The target is holo-[acyl-carrier-protein] synthase from Gammaproteobacteria.

Target sequence: MAIVGLGTDIVEIERISAHVARSGDKLAKRVLTEAEFEIYQQHSQPSRYLAKRFAAKEAAAKALGTGIGRGVSFQHIHIGNTPDGAPTIDFTEGAQQRLTLLNGVVGHISIADEKSYAIATVILESR

Starting minibinder: QEFLANLSEEEKQRAIQKAKDLMEEMEELGDDDDDDDEDDLYIFLFLLRRWFRDNGYSEEQFQWIYNYLFLGDNQ

Backbone model:
């Protein structure tokens, strides 16, 4: 068992809100999967939800060693919750392929926010 | 442009490749009937600037790379 990746990202929520105000749902559609976007549209604080997912997926891509691009898309990174509300992370397609190249089998994620900021940390673990 | 030529060739190529990688990702995610090219550009620049900042590039260096990729081709 070993850590094969670690990434963190922090984003100012107001910067996300500015994109929503300027461009509507365009940023959300590029960042969020279809399932996440449906939650976003019904969320009481949509910009905060988007900021958390943005930070989470940026952190995940950093943990994979590529950042977004080079075959790793926002759409390949799926952020969900356990029944108890704890965040989860799962990978598909190019992100899963990258995880496999690192000998990774599972991701762990923590997400926090404050008044002005969202932060996420991702750890990738081998078997 | 000569002022900004203090970037090493390796640094220039890394930044150019990142911009190309990100453009490819943005095109893959786009709809067939794009709504507004200015909004797509705004989002692209948001993502690209974050990468530049995370990797220690200045705003002037960002502007030079942007001009090289998108404006210099019309020279």
């Amino acid at each position: 068992m070993a850590i094969v990746g670690l990434g963190t990202d922090i984003v100012e929520i107001e910067r996300i809100s500015a994109h929503v105000a300027r461009s509507g749902d365009k940023l959300a559609k590029r960042v969020l999967t279809e399932a996440e976007f449906e939650i976003y549209q019904q969320h009481s604080q949509p910009s905060r939800y988007l900021a958390k997912r943005f930070a989470a997926k940026e952190a995940a891509a950093k943990a994979l060693g590529t950042g977004i691009g080079r075959g790793v898309s926002f759409q390949h990174i799926h952020i969900g919750n356990t029944p108890d509300g704890a965040p989860t992370i799962d990978f598909t397609e190019g992100a899963q392929q990258r995880l496999t190249l690192l000998n990774g089998v599972v991701g762990h994620i923590s997400i926090a926010d404050e008044k002005s900021y969202a932060i996420a940390t991702v750890i990738l673990e081998s078997r | 442009q000569e002022f900004l030529a203090n970037l090493s060739e390796e640094e220039k190529q890394r930044a150019i490749q990142k911009a190309k990688d990100l453009m490819e990702e943005m095109e893959e995610l786009g709809d067939d009937d794009d709504d507004d090219d200015e909004d797509d550009l705004y989002i692209f620049l948001f993502l690209l600037r974050r990468w530049f900042r995370d990797n220690g590039y200045s705003e002037e260096q960002f502007q030079w790379i942007y001009n090289y990729l998108f404006l210099g081709d019309n020279q």

All structures and binding changes here are computed rather than measured, and reflect how a structure prediction model rates each variant's interface.

## Round 1

Q: What does K18M/R50L/R53K/D54W do? Binder Lys18 hydrogen-bonds to the backbone of target Ile68. Binder Arg50 and Asp54 form salt bridges with target Asp9 and Lys62, and Arg53 sits near target Arg15.

A: Computed binding goes down sharply, and the start remains the parent sequence. The model cannot place this variant reliably, perhaps because several polar anchors vanish together.

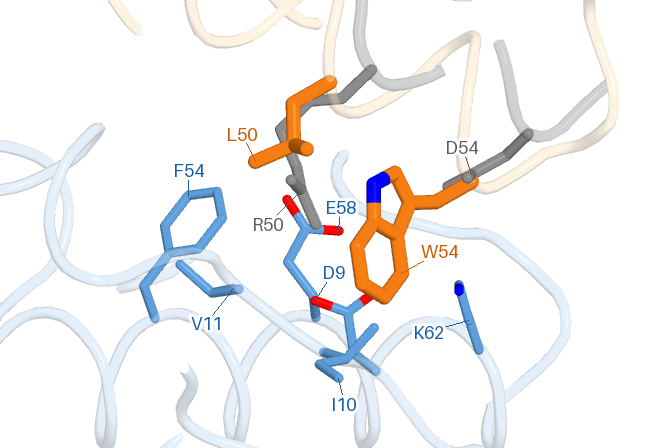
D54W and R50L near target Asp9 and Lys62, with old side chains gray, new ones orange and target residues blue. Each close-up shows one of several predicted models, with close polar atoms joined by dashes; the text counts only contacts that most of the models share.

## Round 2

Q: How does D36W/I43D/F46N/R50V fare? Besides Arg50, it replaces binder Asp36, which contacts target Lys26, Ile43, against target Lys26 and Leu27, and Phe46, against target Ile16, His19 and Phe54.

A: It comes out far behind in the prediction. No dependable pose emerges, and putting polar groups against a largely hydrophobic patch is a plausible cause.

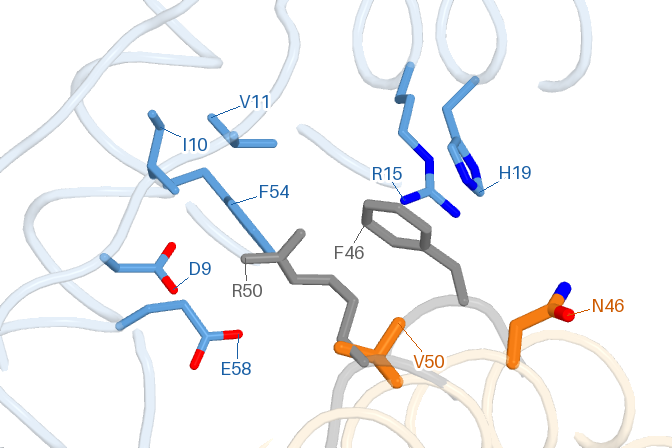
R50V and F46N, overlaid on the earlier pose, near target Asp9, His19 and Phe54.

## Round 3

Q: What about D39E/R50H? Binder Asp39 touches target Ser23 and Lys26, while Arg50 engages target Asp9, Phe54 and the Ile10 backbone.

A: Computed binding goes up greatly, making this the parent sequence. Glu39 still touches target Lys26. His50 hydrogen-bonds to target Asp9 and nestles against Val11, Phe54 and Glu58. A compact polar ring may suit this partly acidic, partly hydrophobic site, though neither edit is tested alone.

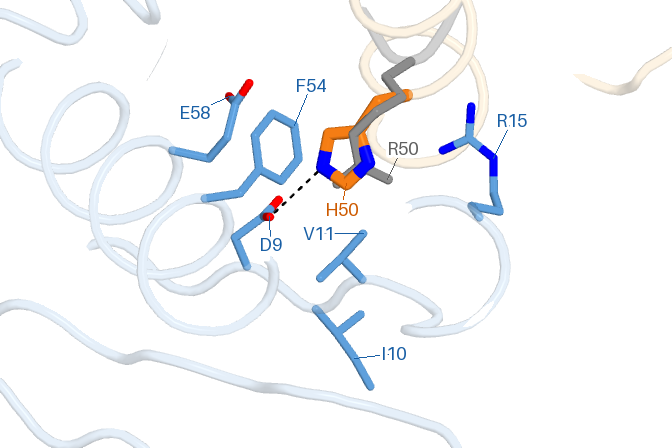
R50H beside target Asp9, Val11, Phe54 and Glu58.

## Round 4

Q: What follows from D21Y/L29Q/Y42Q/F46W? Binder Asp21 touches target Arg70, Leu29 meets target Arg30 and Gln75, and Tyr42 lies on target His19 and Arg22. Phe46 covers the hydrophobic patch.

A: The prediction hardly moves, so the parent sequence stays. Trp46 covers the same target residues, suggesting room for a larger ring, while Gln42 only grazes target Arg22.

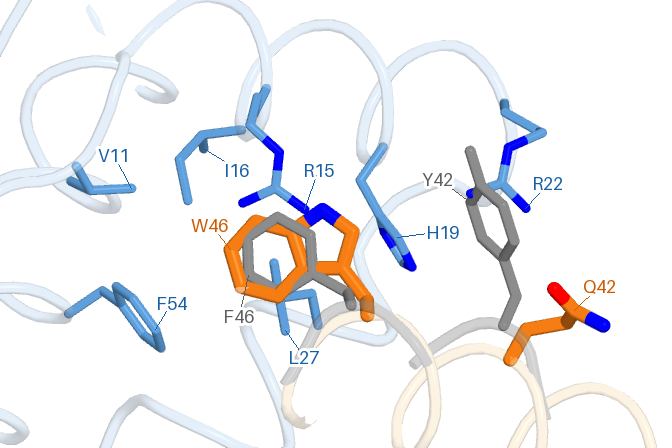
F46W and Y42Q near target Ile16, His19, Arg22 and Phe54.

## Round 5

Q: And D35S/E38M/D40A/L47V? Binder Asp35 and Asp40 pair with target Lys26 and Arg30, Glu38 has no steady partner, and Leu47 rests on target Phe54 and Phe74.

A: Computed binding is about level, and the edits are dropped. Both salt bridges disappear and Val47 reaches only target Phe74. Those contacts may be dispensable, or offset by shifts along the binder's first helix.

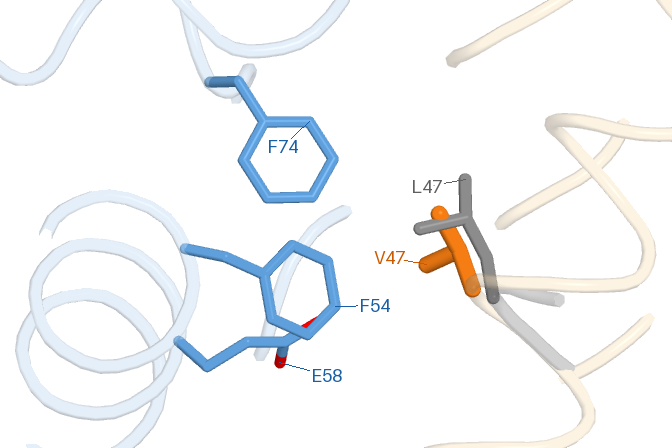
L47V beside target Phe54 and Phe74.

## Round 6

Q: What does E25I/L29D/D35E/I43T change? Binder Glu25 hydrogen-bonds to target Ser73 and the Phe74 backbone. Leu29 touches target Arg30 and Gln75, Asp35 pairs with target Lys26, and Ile43 contacts target Lys26, Leu27 and Arg30.

A: It is predicted to strengthen binding and becomes the parent sequence. Ile25 lies along the target's Gly69 to Ser73 loop, Asp29 takes over bonding to Ser73, and Thr43 hydrogen-bonds to target His19. Glu35 has no lasting contact. The gain may come from giving the loop a nonpolar neighbor while keeping its serine satisfied.

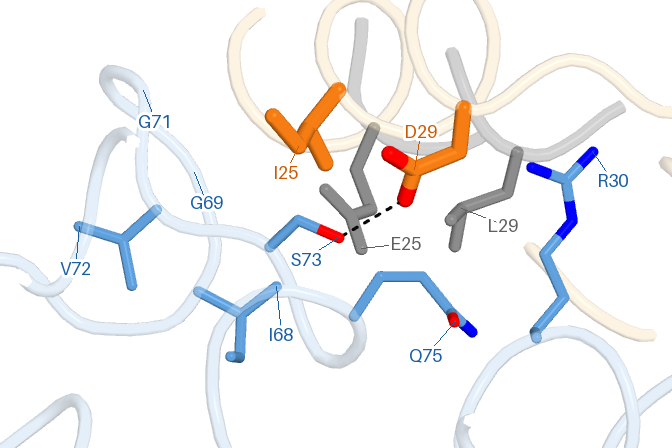
E25I and L29D by target Gly69, Gly71, Val72 and Ser73.

## Round 7

Q: What happens with E39G/T43V? Binder Glu39 and Thr43 hydrogen-bond to target Ser23 and His19, respectively.

A: The prediction is roughly a tie, and the parent sequence stands. Both bonds go, but Val43 leans on target Lys26, Leu27 and Arg30, and binder Tyr42 gains hydrogen bonds, which may compensate.

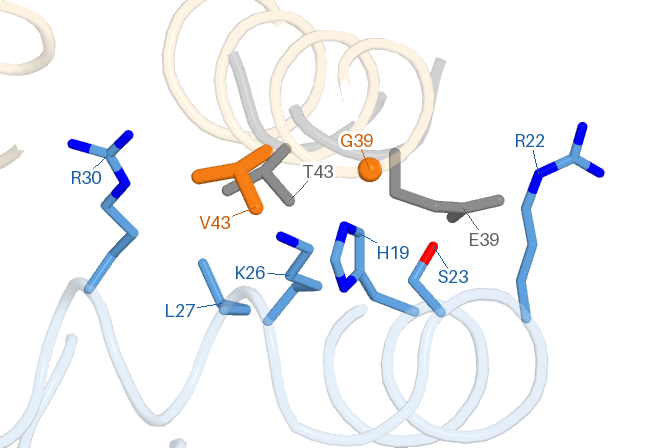
T43V and E39G near target His19, Ser23, Lys26 and Leu27.

## Round 8

Q: How about I25V/M26W? Binder Ile25 lines the target loop, and Met26 meets target Arg30 through packing and a backbone hydrogen bond.

A: Computed binding is essentially unchanged, and neither edit is kept. Val25 reaches only target Gly69 and Gly71, while Trp26 preserves the Arg30 contacts. Both positions appear to tolerate a change in size.

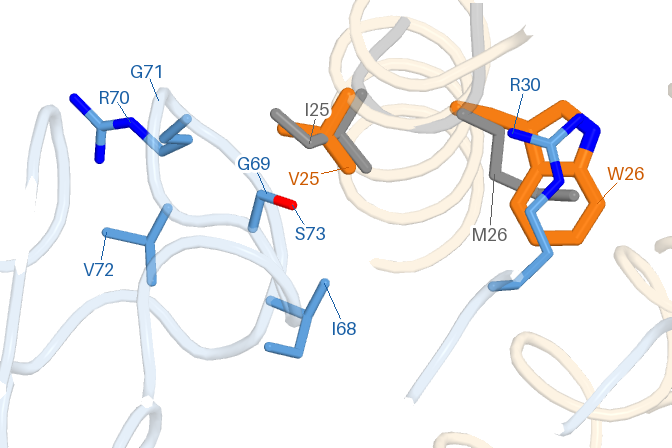
I25V and M26W near target Arg30, Gly69 and Gly71.

## Round 9

Q: Where does D29E/D40Q/R53L/D54G land? Binder Asp29 bonds to target Ser73, Arg53 touches target Arg15, and Asp40 and Asp54 pair with target Lys26 and Lys62.

A: It is inferior by the score and is set aside. Glu29 keeps its hydrogen bond, but the other three positions lose nearly all contact. Removing interactions without replacing them is the likely cost.

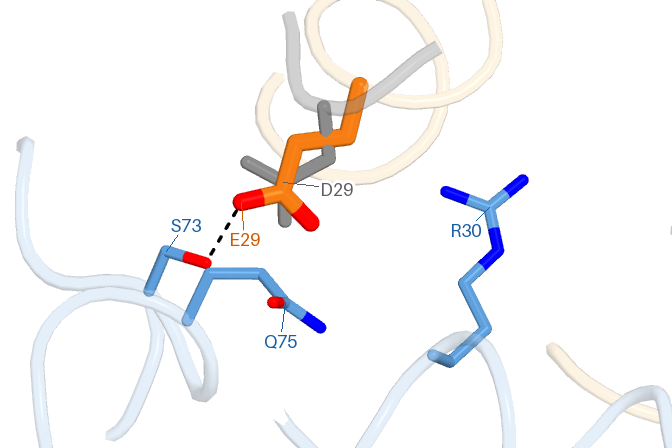
D29E near target Arg30, Ser73 and Gln75.

## Round 10

Q: What does D21S/E39F do? Binder Asp21 rests against target Arg70, and Glu39 contacts target Ser23 and Lys26.

A: Predicted binding holds about steady, leaving the parent sequence in place. Ser21 touches target Gly69 instead, and Phe39 finds no stable partner, so neither old side chain seems essential.

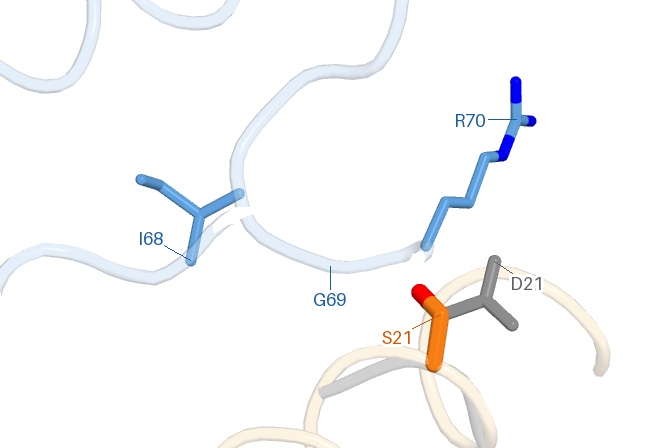
D21S beside target Gly69 and Arg70.

## Round 11

Q: What comes of K18L/D31E/E38K/Y42F? Binder Lys18 bonds to the target's Ile68 backbone, Glu38 pairs with target Arg22, and Tyr42 lies on target His19 and Arg22. Asp31 has no regular partner.

A: Computed binding goes down steeply, and the variant is discarded. Leu18 and Lys38 disengage, Phe42 keeps only target Arg22, and the first helix loses some loop contacts. The missing backbone bond and a charge reversal near an arginine could both contribute.

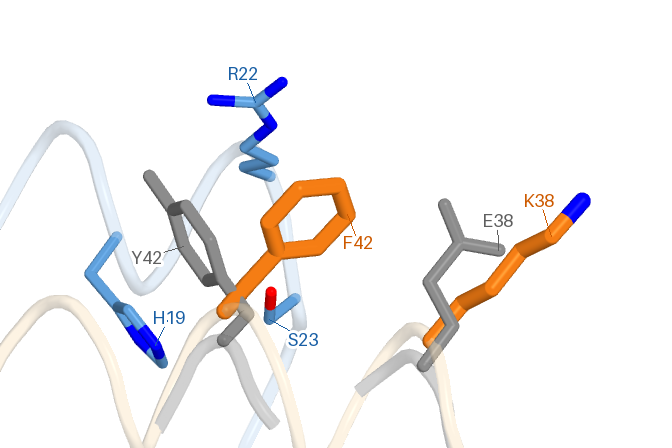
Y42F and E38K near target His19 and Arg22.

## Round 12

Q: And E35D/Y42F/H50Y/R53Y? Binder His50 bonds to target Asp9, Tyr42 touches target His19 and Arg22, and Arg53 meets target Arg15. Glu35 is unengaged.

A: This falls far behind the parent sequence in the prediction. Yet Tyr50 keeps histidine's partners and adds a bond to the target's Ile10 backbone. Apart from some lost loop packing, the contacts offer little explanation.

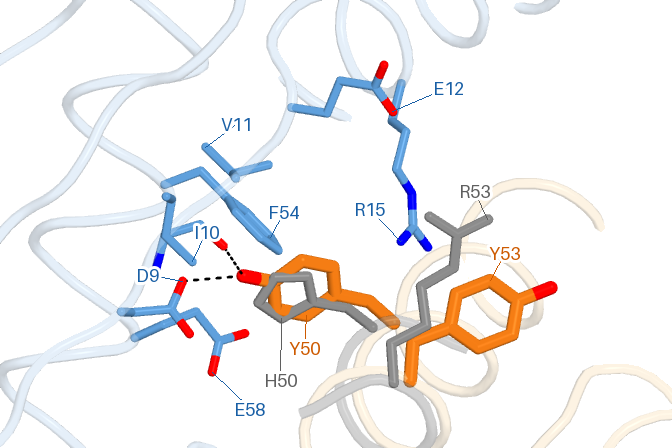
H50Y and R53Y near target Asp9, Ile10 and Arg15.

## Round 13

Q: How does I25N/Y42H/F46Y/H50N compare? In order, these binder positions contact the target's loop, His19 and Arg22, the hydrophobic patch, and the Asp9 site.

A: It is predicted to weaken binding severely and is not kept. Its placement is uncertain, possibly because several packing residues become smaller or more polar at once.

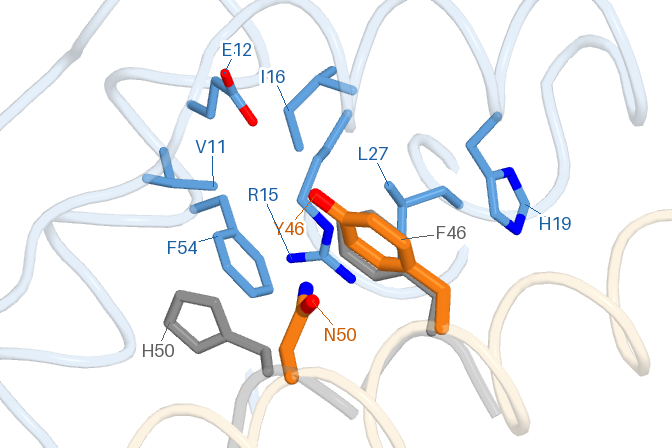
H50N and F46Y, overlaid on the earlier pose, near target Val11, Ile16 and Phe54.

## Round 14

Q: What about D21Q/H50F? Binder Asp21 touches target Arg70, and the His50 ring hydrogen-bonds to target Asp9.

A: Computed binding goes down, so the parent sequence stays. Both new residues retain the packing, but Phe50 cannot make the hydrogen bond. That loss is the likelier cause, since position 21 changes without evident harm in rounds 4 and 10. Still, Tyr50 in round 12 suggests the bond alone is no guarantee.

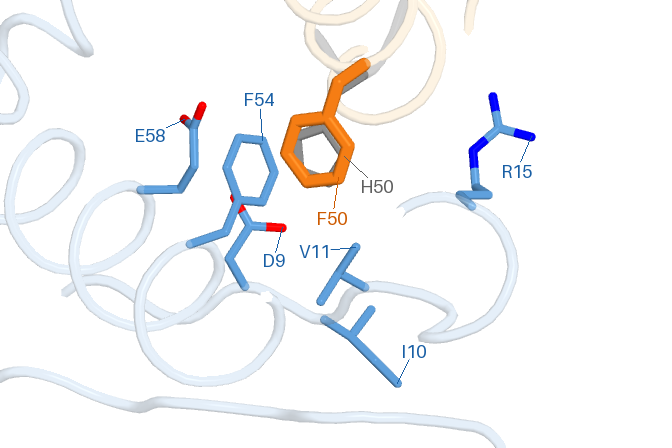
H50F beside target Asp9, Val11, Phe54 and Glu58.

## Round 15

Q: What does D40F/Y42E/D54M/Y66K do? Binder Asp40 pairs with target Lys26, and Tyr42 lies on target His19 and Arg22. Asp54 pairs with target Lys62 but sits near the target's negative Asp9. Tyr66 has no persistent contact.

A: It comes out ahead in the prediction and becomes the parent sequence. Phe40 rests on target Arg30, Glu42 forms a salt bridge with target Arg22 and a hydrogen bond with Ser23, and Met54 contacts target Asp9 and Ile10. Lys66 stays unengaged. Better charge matching may explain the gain, as binder Glu35 and Glu39 also pair with target Arg30 and Lys26.

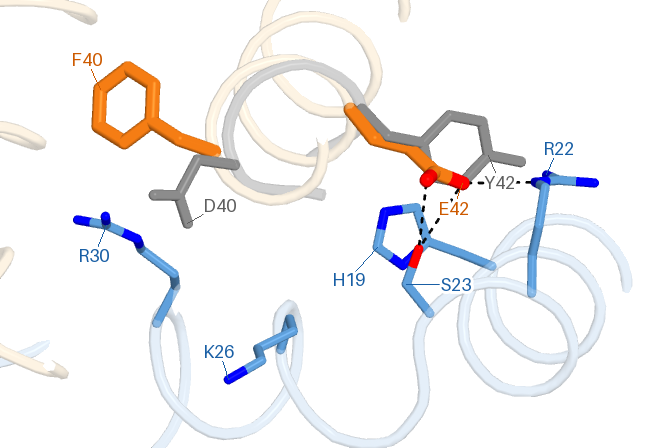
Y42E and D40F near target Arg22, Ser23, Lys26 and Arg30.

## Round 16

Q: What follows from K18L/D29W/E35K/L47A? Binder Lys18 and Asp29 bond to the target loop, Glu35 pairs with target Arg30, and Leu47 touches target Phe54 and Phe74.

A: The variant is far inferior by the score and is dropped. Without a trustworthy pose the cause is unclear, but lost hydrogen bonds, a reversed charge and reduced hydrophobic bulk are all candidates.

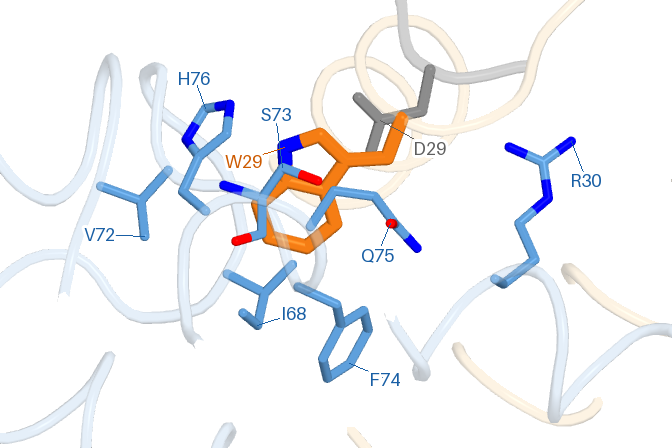
D29W, overlaid on the earlier pose, near target Arg30, Ser73 and Gln75.

## Round 17

Q: How does K18E/I25E/E39V/F46W fare? Binder Lys18 and Ile25 hold the target loop, Glu39 pairs with target Lys26, and Phe46 covers the hydrophobic patch.

A: It is predicted to weaken binding and is not adopted. Glu25 and Trp46 keep their positions' packing and add hydrogen bonds. However, Glu18 loses the bond to target Ile68 and Val39 loses the salt bridge, which may outweigh those additions.

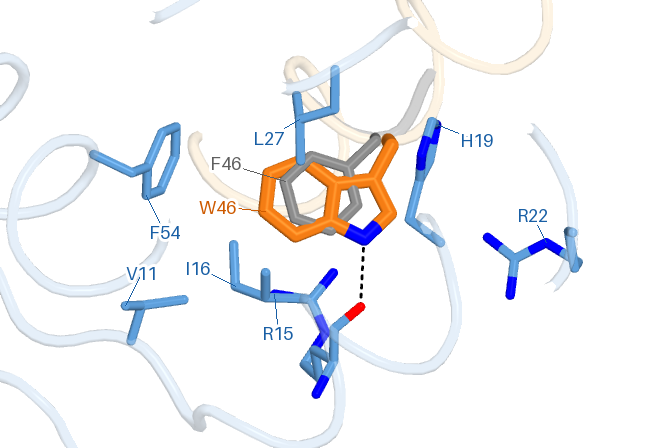
F46W among target Arg15, Ile16, His19, Leu27 and Phe54.

## What the target wants

The best design comes from round 15. It carries the edits of rounds 3, 6 and 15 and is far ahead of the start in the prediction.

Final sequence: QEFLANLSEEEKQRAIQKAKDLMEIMEEDGDDDDEDDEEFLETFLFLLRHWFRMNGYSEEQFQWIKNYLFLGDNQ

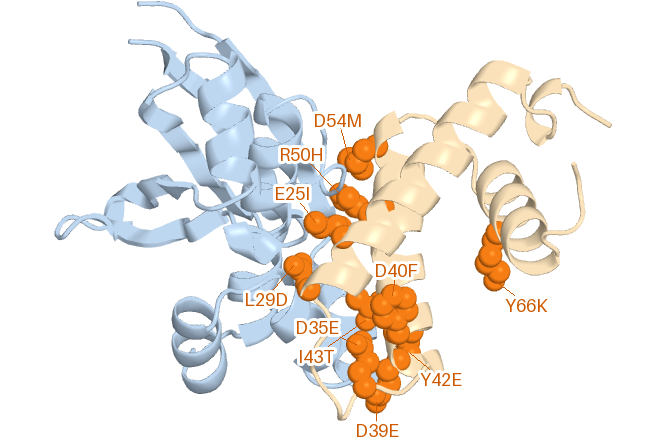
The final complex, with the target pale blue, the binder pale orange and side chains that differ from the start as orange spheres.

Because edits always come in groups, preferences at single positions are inferences. On the binder's second helix, the predictions favor a hydrophobic center, with an aromatic ring at 46 against target Ile16, Leu27 and Phe54, and an aliphatic side chain at 47 against target Phe74. Next to these they favor histidine at 50, bonding to target Asp9, and accept methionine at 54.

Around that center, the predictions favor acidic binder residues at 35, 39 and 42 facing target Arg30, Lys26 and Arg22, although individual salt bridges appear expendable. Along the target's Ile68 to Ser73 loop, they favor binder Lys18 as a hydrogen-bond donor, a branched nonpolar residue at 25 and an acceptor such as Asp29.

The changes to avoid are those found only in variants with weaker predicted binding: replacing binder Lys18 or His50, putting asparagine or tyrosine at 46, and turning the glutamates that face target arginines into lysines.